# Minibinder replacements at the NrdR ATP-cone domain

The target is the ATP-cone domain of the transcriptional repressor NrdR from Prochlorococcus marinus.

Target sequence: ITVIKRSESKETFSRSKLLNGLIRACEKTCIDNQKIESIVDEIEIQLQQRNMKEVSSSDLGEMVLGQLKGLSEVAYIRFASVYRQFNGIND

Starting binder: SNILNMSIDELIDLMKLSPKEFVDFVAPNLSPSQGKLLRELFKKLKKGMSVDEVEEMLKNHGVNERILMVIIAKAKFNYGPPEYYKDIQDI

The predicted pose of the binder on its target:
């Protein structure tokens, strides 16, 4: 399956990239690495069930947010703030 | 007191603020000394102070854990090391 990035470049879906992003978002939370791997497995299943050969990075991000909702406010907010491109960088 | 009762969606809306607007919103919800410290630390973040050091100082001054989580998510988003964004964005 191919991920369409925001730059419109295309990349093959990478389990390791998804895992690393989730590890980063879940740092210092109650979500351990075994739970993170379960989240990755569930997302891979959802991607396999789609009839499309491509997924946008924003759709992939919303799938991740759906998994984090109800598990950790911290992880959800960290991931959402980056993945929904919040514009708060300029002071 | 209002931050302690905010929904996750309301907390995410705070992430959309500029760093100055965020501090101006959050500081009145803290004690006067905690609010003063928060303002000083965000100025130091802009000048390169690490987010880990900010987290430790605010925790040691008794900032509520949920409010601290939101502050640190904001600090990491605006002033964190580039790999924080890359790992989450590269999914």
């Amino acid at each position: 399956i191919t991920v369409i990035k925001r730059s419109e470049s295309k990349e093959t879906f990478s389990r390791s990239k998804l895992l690393n992003g989730l590890i980063r978002a879940c740092e210092k939370t109650c979500i351990d690495n075994q739970k993170i791997e379960s989240i990755v497995d569930e997302i891979e299943i959802q991607l396999q069930q789609r009839n499309m050969k491509e997924v946008s990075s924003s759709d992939l991000g919303e799938m991740v947010l759906g998994q984090l909702k109800g598990l950790s406010e911290v992880a959800y907010i960290r991931f959402a703030s980056v993945y929904r491109q919040f514009n708060g960088i300029n002071d | 007191s209002n931050i302690l009762n905010m929904s996750i969606d309301e907390l995410i809306d705070l992430m959309k603020l500029s760093p100055k607007e965020f501090v101006d919103f959050v500081a009145p919800n803290l004690s006067p000394s905690q609010g003063k410290l928060l303002r000083e630390l965000f100025k130091k973040l802009k000048k390169g102070m690490s987010v880990d050091e900010v987290e430790e100082m605010l925790k040691n001054h008794g900032v509520n854990e949920r409010i601290l989580m939101v502050i640190i998510a904001k600090a990491k988003f605006n002033y964190g090391p580039p790999e924080y964004y890359k790992d989450i964005q590269d999914i």

Nothing here is measured in a lab: a computer model predicts each structure and judges each effect from the interface.

## Mutant 1

What does K46L/Y79R do to the starting binder?

Prediction: The mutant is expected to be a weaker binder. Originally, binder Lys46 forms a salt bridge with target Asp91, and binder Tyr79 hydrogen-bonds to the same residue. Disturbing these polar partners may explain the loss, but the model cannot place the mutant reliably. The starting design remains the incumbent, the best so far.

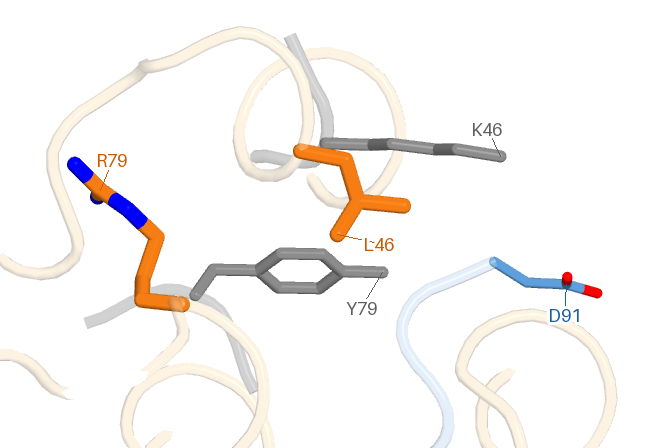
K46L/Y79R beside target Asp91, with old side chains in gray, new ones in orange and target residues in blue. Each close-up shows one of several predicted models, with close polar atoms joined by dashes; only those that persist from model to model count as bonds in the text.

## Mutant 2

How does F77E, in helix 5, fare?

Prediction: It is predicted to be tolerated, without gain, and is not kept. Binder Phe77 lies against target Ser81, Val82 and Phe86, whereas glutamate hydrogen-bonds to target Gln85. Target Phe86 also trades its helix 1 contacts for binder Gln89. The new interactions may offset the missing ring.

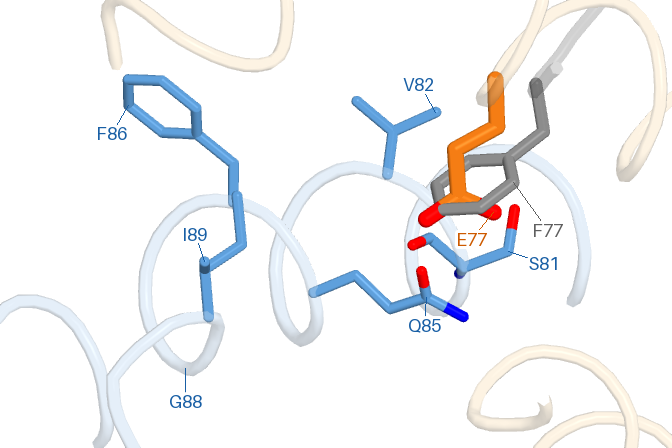
F77E among target Ser81, Val82, Gln85 and Phe86.

## Mutant 3

What follows from A73D/D87W?

Prediction: A predicted loss, so the incumbent stays. Binder Ala73 grazes target Ile77, and binder Asp87 forms a salt bridge with target Arg24. The mutant's placement is uncertain. Putting a charge beside a hydrophobic residue could be costly, as could removing the arginine's acidic partner.

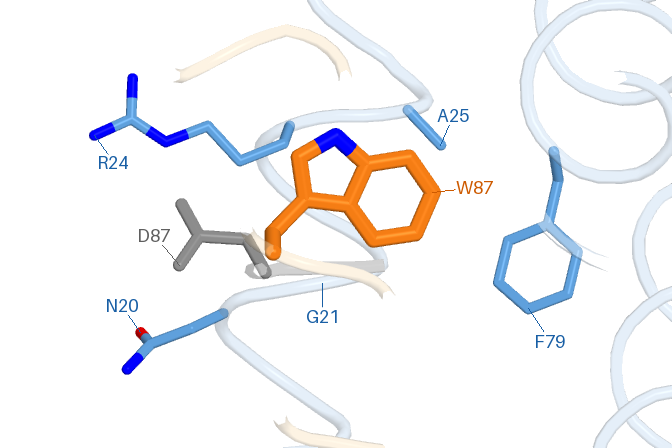
D87W with target Asn20, Gly21, Arg24, Ala25 and Phe79.

## Mutant 4

Does R66S/Y84I help or hurt?

Prediction: The mutant is far less likely to bind, by the model, and is dropped. Serine cannot reproduce the salt bridge from binder Arg66 to target Glu73, and isoleucine lacks the flat ring of binder Tyr84, which rests on target Arg24. No dependable complex emerges, and neither replacement can be blamed alone.

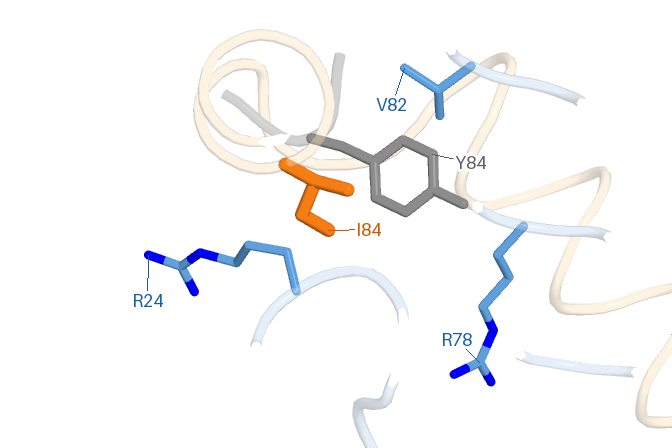
Y84I near target Arg24, Arg78 and Val82.

## Mutant 5

What is the effect of I8L/Y85K?

Prediction: A large predicted gain makes this the incumbent. In helix 1, Leu8 covers target Glu73, Tyr76 and Ile77 as isoleucine does. In helix 6, Lys85 keeps tyrosine's contact with target Val82.

The differences lie elsewhere: binder Asp9 and Lys76 gain salt bridges with target Arg84 and Glu27, respectively, while helix 1 leaves target Phe86. The binder may settle into better charge pairing, though the credit cannot be divided between the replacements.

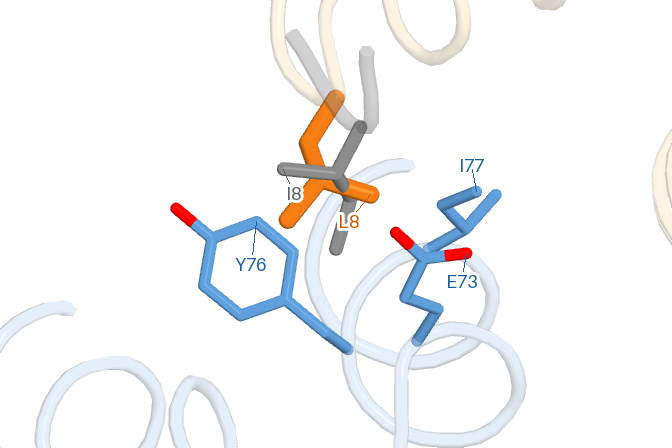
I8L against target Glu73, Tyr76 and Ile77.

## Mutant 6

What happens with F77K?

Prediction: It is predicted to be advantageous and is carried forward. Binder Phe77 touches target Val82 and Gln85 in the incumbent; lysine instead lies along target Ser81 and hydrogen-bonds to its backbone. Since glutamate is also tolerated in the starting design, this site seems to suit flexible side chains that can hydrogen-bond.

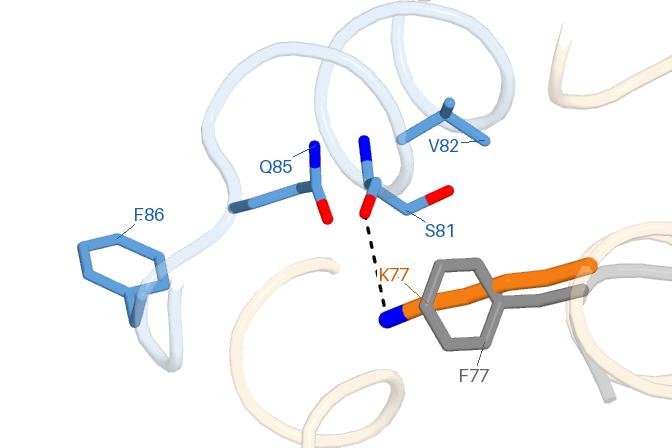
F77K with target Ser81, Val82, Gln85 and Phe86.

## Mutant 7

How does the neighboring replacement K76W compare?

Prediction: It is predicted to be damaging, so lysine stays. Binder Lys76 pairs with target Glu27 and leans on target Arg78, while tryptophan only brushes them. Aromatic bulk apparently cannot stand in for a long side chain with a positive tip.

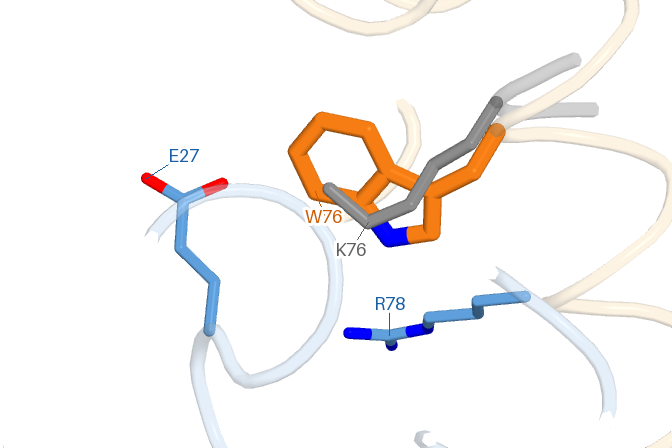
K76W beside target Glu27 and Arg78.

## Mutant 8

What does M15F do in helix 1?

Prediction: Binding is about equally likely, by the model, and methionine is retained. Binder Met15 contacts target Ser81; phenylalanine reaches target Ile77 as well. Meanwhile, target Arg78 exchanges binder Lys76 for Tyr84 as a packing partner. An added hydrophobic contact need not improve the whole interface.

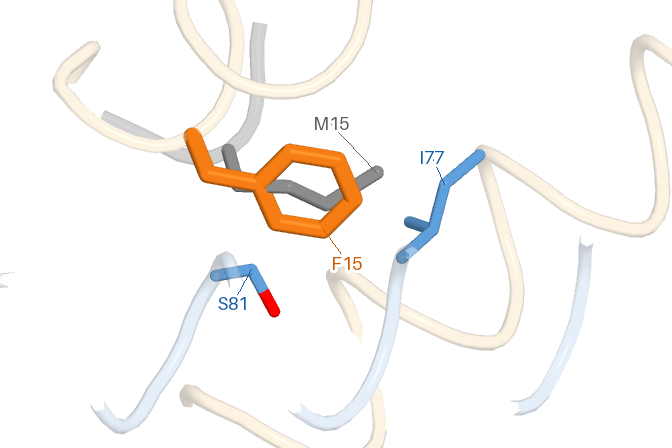
M15F near target Ile77 and Ser81.

## Mutant 9

How does the design respond to I88D?

Prediction: It is expected to be a much weaker binder, and the incumbent stands. Binder Ile88, in helix 6, nestles among target Gly21, Arg24, Ala25, Phe79, Val82 and Tyr83. With aspartate, the model finds no convincing arrangement. Burying a charge in this mostly nonpolar pocket probably costs more than the nearby arginine can repay.

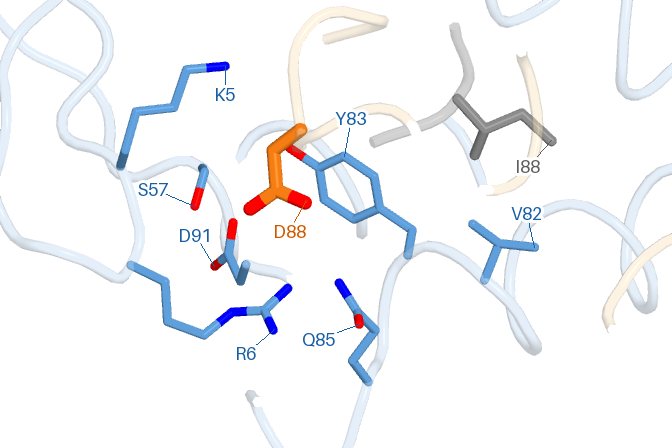
I88D, laid onto the incumbent's pose, with target residues including Lys5, Arg6, Val82 and Tyr83.

## Mutant 10

What comes of D90E/I91F at the binder's C-terminus?

Prediction: The mutant is less likely to bind, by the model, and is set aside. Glu90 keeps the backbone hydrogen bond to target Lys5 and adds a salt bridge with target Lys17. Phe91 retains isoleucine's packing against target Leu18, Leu60, Phe79 and Tyr83, loses Gly21, and adds Lys17 and Val64. These richer contacts do not explain the loss; the ring may fit the pocket less comfortably.

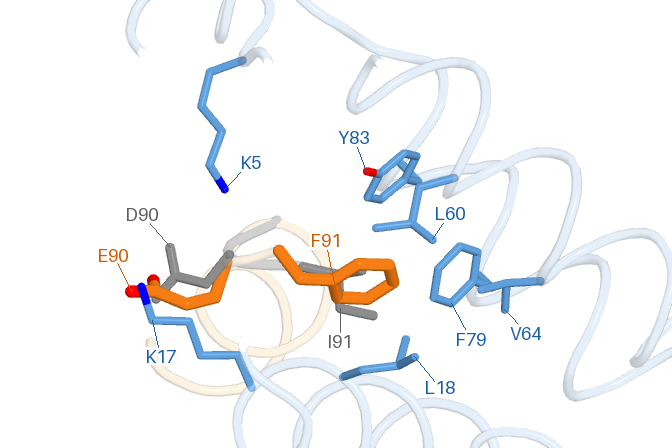
D90E/I91F among target Lys5, Lys17, Leu18, Leu60, Val64, Phe79 and Tyr83.

## Mutant 11

Where does K16I leave the design?

Prediction: The result is a large predicted loss, and lysine is kept. Binder Lys16, in helix 1, has no consistent target partner in this incumbent, and isoleucine only skims target Gln85. The contacts leave so large an effect unexplained.

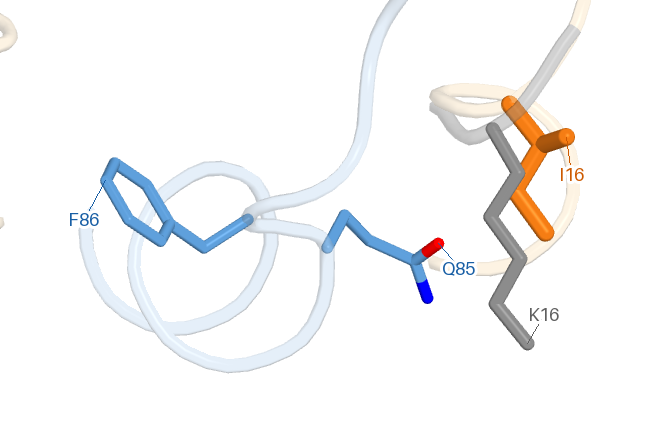
K16I near target Gln85 and Phe86.

## Mutant 12

How does R66K/Q89L fare?

Prediction: The mutant is expected to be a stronger binder and becomes the incumbent. Binder Leu89 keeps glutamine's contact with target Val82 and adds target Phe86. Lys66 gives up arginine's salt bridge with target Glu73, and binder Ile91 loses its backbone hydrogen bond to target Lys5. Better hydrophobic packing plausibly outweighs these losses, although neither replacement is tested alone.

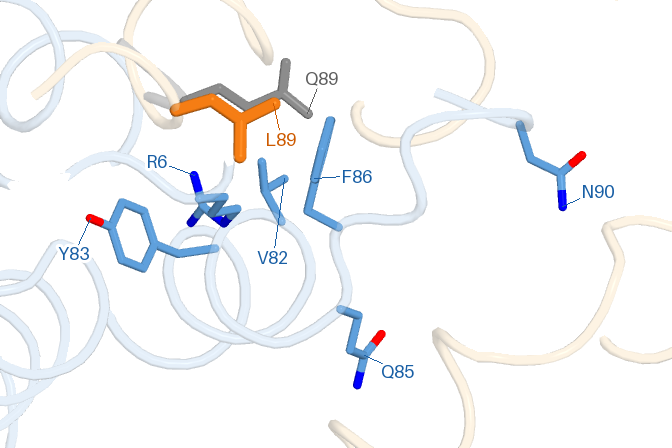
Q89L with target residues including Val82, Tyr83, Gln85 and Phe86.

## Mutant 13

What is the effect of D87Y/I91R?

Prediction: The pair is predicted to be severely damaging and is discarded. Binder Asp87 touches target Asn20 and pairs with target Arg24, while binder Ile91 sits among target Leu18, Leu60, Phe79 and Tyr83. The mutant has no trustworthy modelled position. Losing the salt bridge, charging the pocket residue, or both could be responsible.

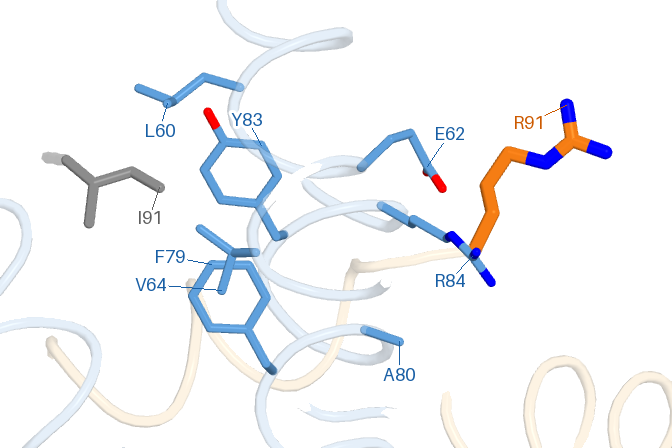
I91R, overlaid on the incumbent's pose, with target residues including Leu60, Val64, Phe79 and Tyr83.

## Mutant 14

Does K76E/Y84E raise or lower the prospect of binding?

Prediction: Binding is far less likely, by the model, so the incumbent holds. Binder Glu76 forms a salt bridge with target Arg78 in place of lysine's with target Glu27. Binder Glu84 keeps tyrosine's contact with target Arg24 and adds a salt bridge. However, helix 1 loses contacts with target Ala80 and Gln85. Attractive local charge pairs may come at the price of a poorer overall fit.

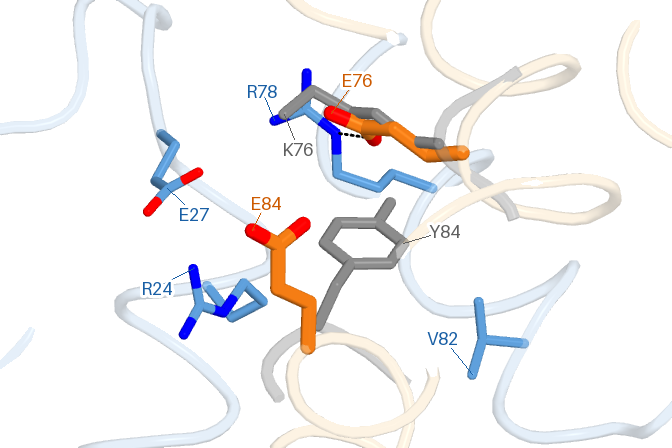
K76E/Y84E with target Arg24, Glu27, Arg78 and Val82.

## Mutant 15

What happens with E55D/K85Y?

Prediction: A large predicted loss leaves the incumbent in place. Binder Glu55, in helix 4, pairs with target Lys28, and binder Lys85 now pairs with target Asp91 while touching Val82. The shorter aspartate may not reach its partner, and restoring tyrosine removes a positive charge. The mutant's complex is too uncertain to check either idea.

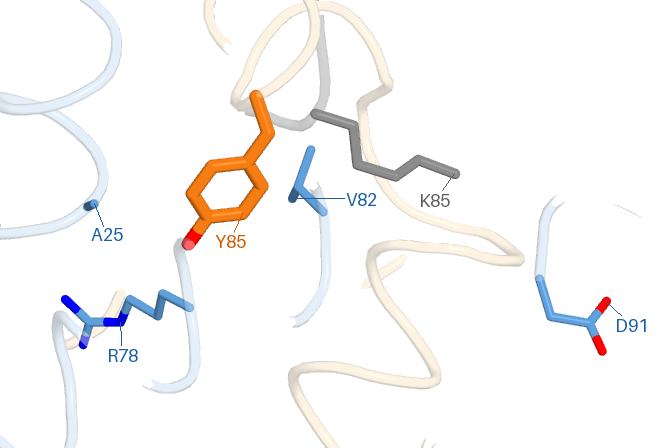
K85Y near target Ala25, Arg78, Val82 and Asp91.

## Mutant 16

How does K85I/D90A compare?

Prediction: It is expected to be a far weaker binder and is not adopted. Binder Ile85 touches target Val82 and Phe86 but forfeits the salt bridge with target Asp91. Binder Ala90 loses aspartate's backbone hydrogen bond to target Lys5, although binder Ile91 regains one. Mutants 5, 15 and 16 together suggest that Lys85 matters, but each includes a second replacement.

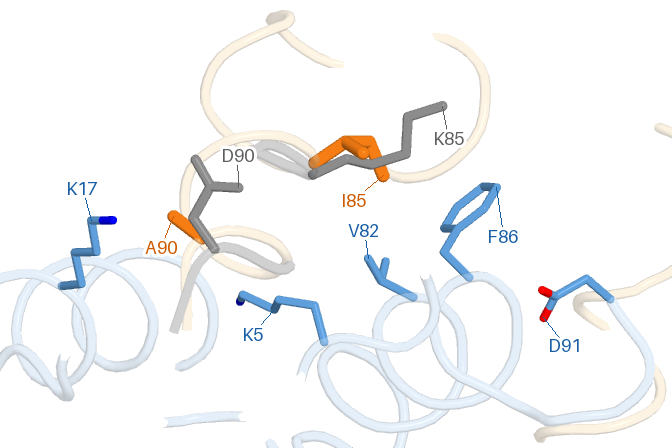
K85I/D90A with target Lys5, Lys17, Val82, Phe86 and Asp91.

## Mutant 17

What does L8Q/D9E do?

Prediction: The pair is predicted to be tolerated, with no clear advantage, and is not kept. Binder Gln8 preserves leucine's contacts with target Glu73 and Tyr76 but loses Ile77. Binder Asp9 scarcely reaches target Arg84 in this incumbent, whereas Glu9 forms a salt bridge with it and hydrogen-bonds to target Tyr76. Polar gains may balance the lost packing.

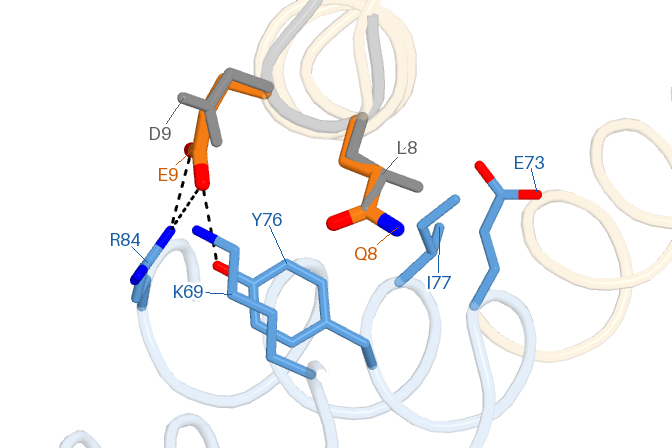
L8Q/D9E beside target Lys69, Glu73, Tyr76, Ile77 and Arg84.

## The best design and what the target favors

Mutant 12 is the overall best, carrying I8L/R66K/F77K/Y85K/Q89L. Its interface is confidently modelled, and it is expected to be a much stronger binder than the start.

Final sequence: SNILNMSLDELIDLMKLSPKEFVDFVAPNLSPSQGKLLRELFKKLKKGMSVDEVEEMLKNHGVNEKILMVIIAKAKKNYGPPEYKKDILDI

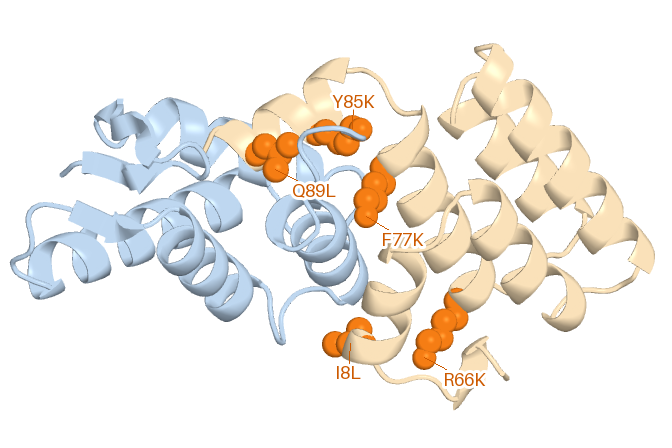
The final complex, with the target in pale blue, the binder in pale orange and side chains that differ from the start as orange spheres.

The predictions favor aliphatic side chains at the binder's C-terminal end: Ile88 against target Phe79, Val82 and Tyr83, Ile91 reaching target Leu18 and Leu60, and Leu89 against target Val82 and Phe86. Of these, only position 88 is tested alone. A second nonpolar patch, binder Leu8, Leu11, Ile12 and Met69, gathers around target Ile77.

Around these patches, the predictions favor matched polar partners. Single replacements support binder Lys76 facing target Glu27, Lys77 hydrogen-bonding to the backbone of target Ser81 and, for unclear reasons, Lys16. Paired replacements more tentatively support binder Lys85 opposite target Asp91, Glu55 opposite target Lys28, and Asp87 and Tyr84 against target Arg24.

By the model, the things to avoid are charge in the pockets at binder positions 88 and probably 91, and aromatic bulk in place of the salt bridges at 76 and probably 85 and 87. Extra contacts alone do not ensure a predicted gain against this target.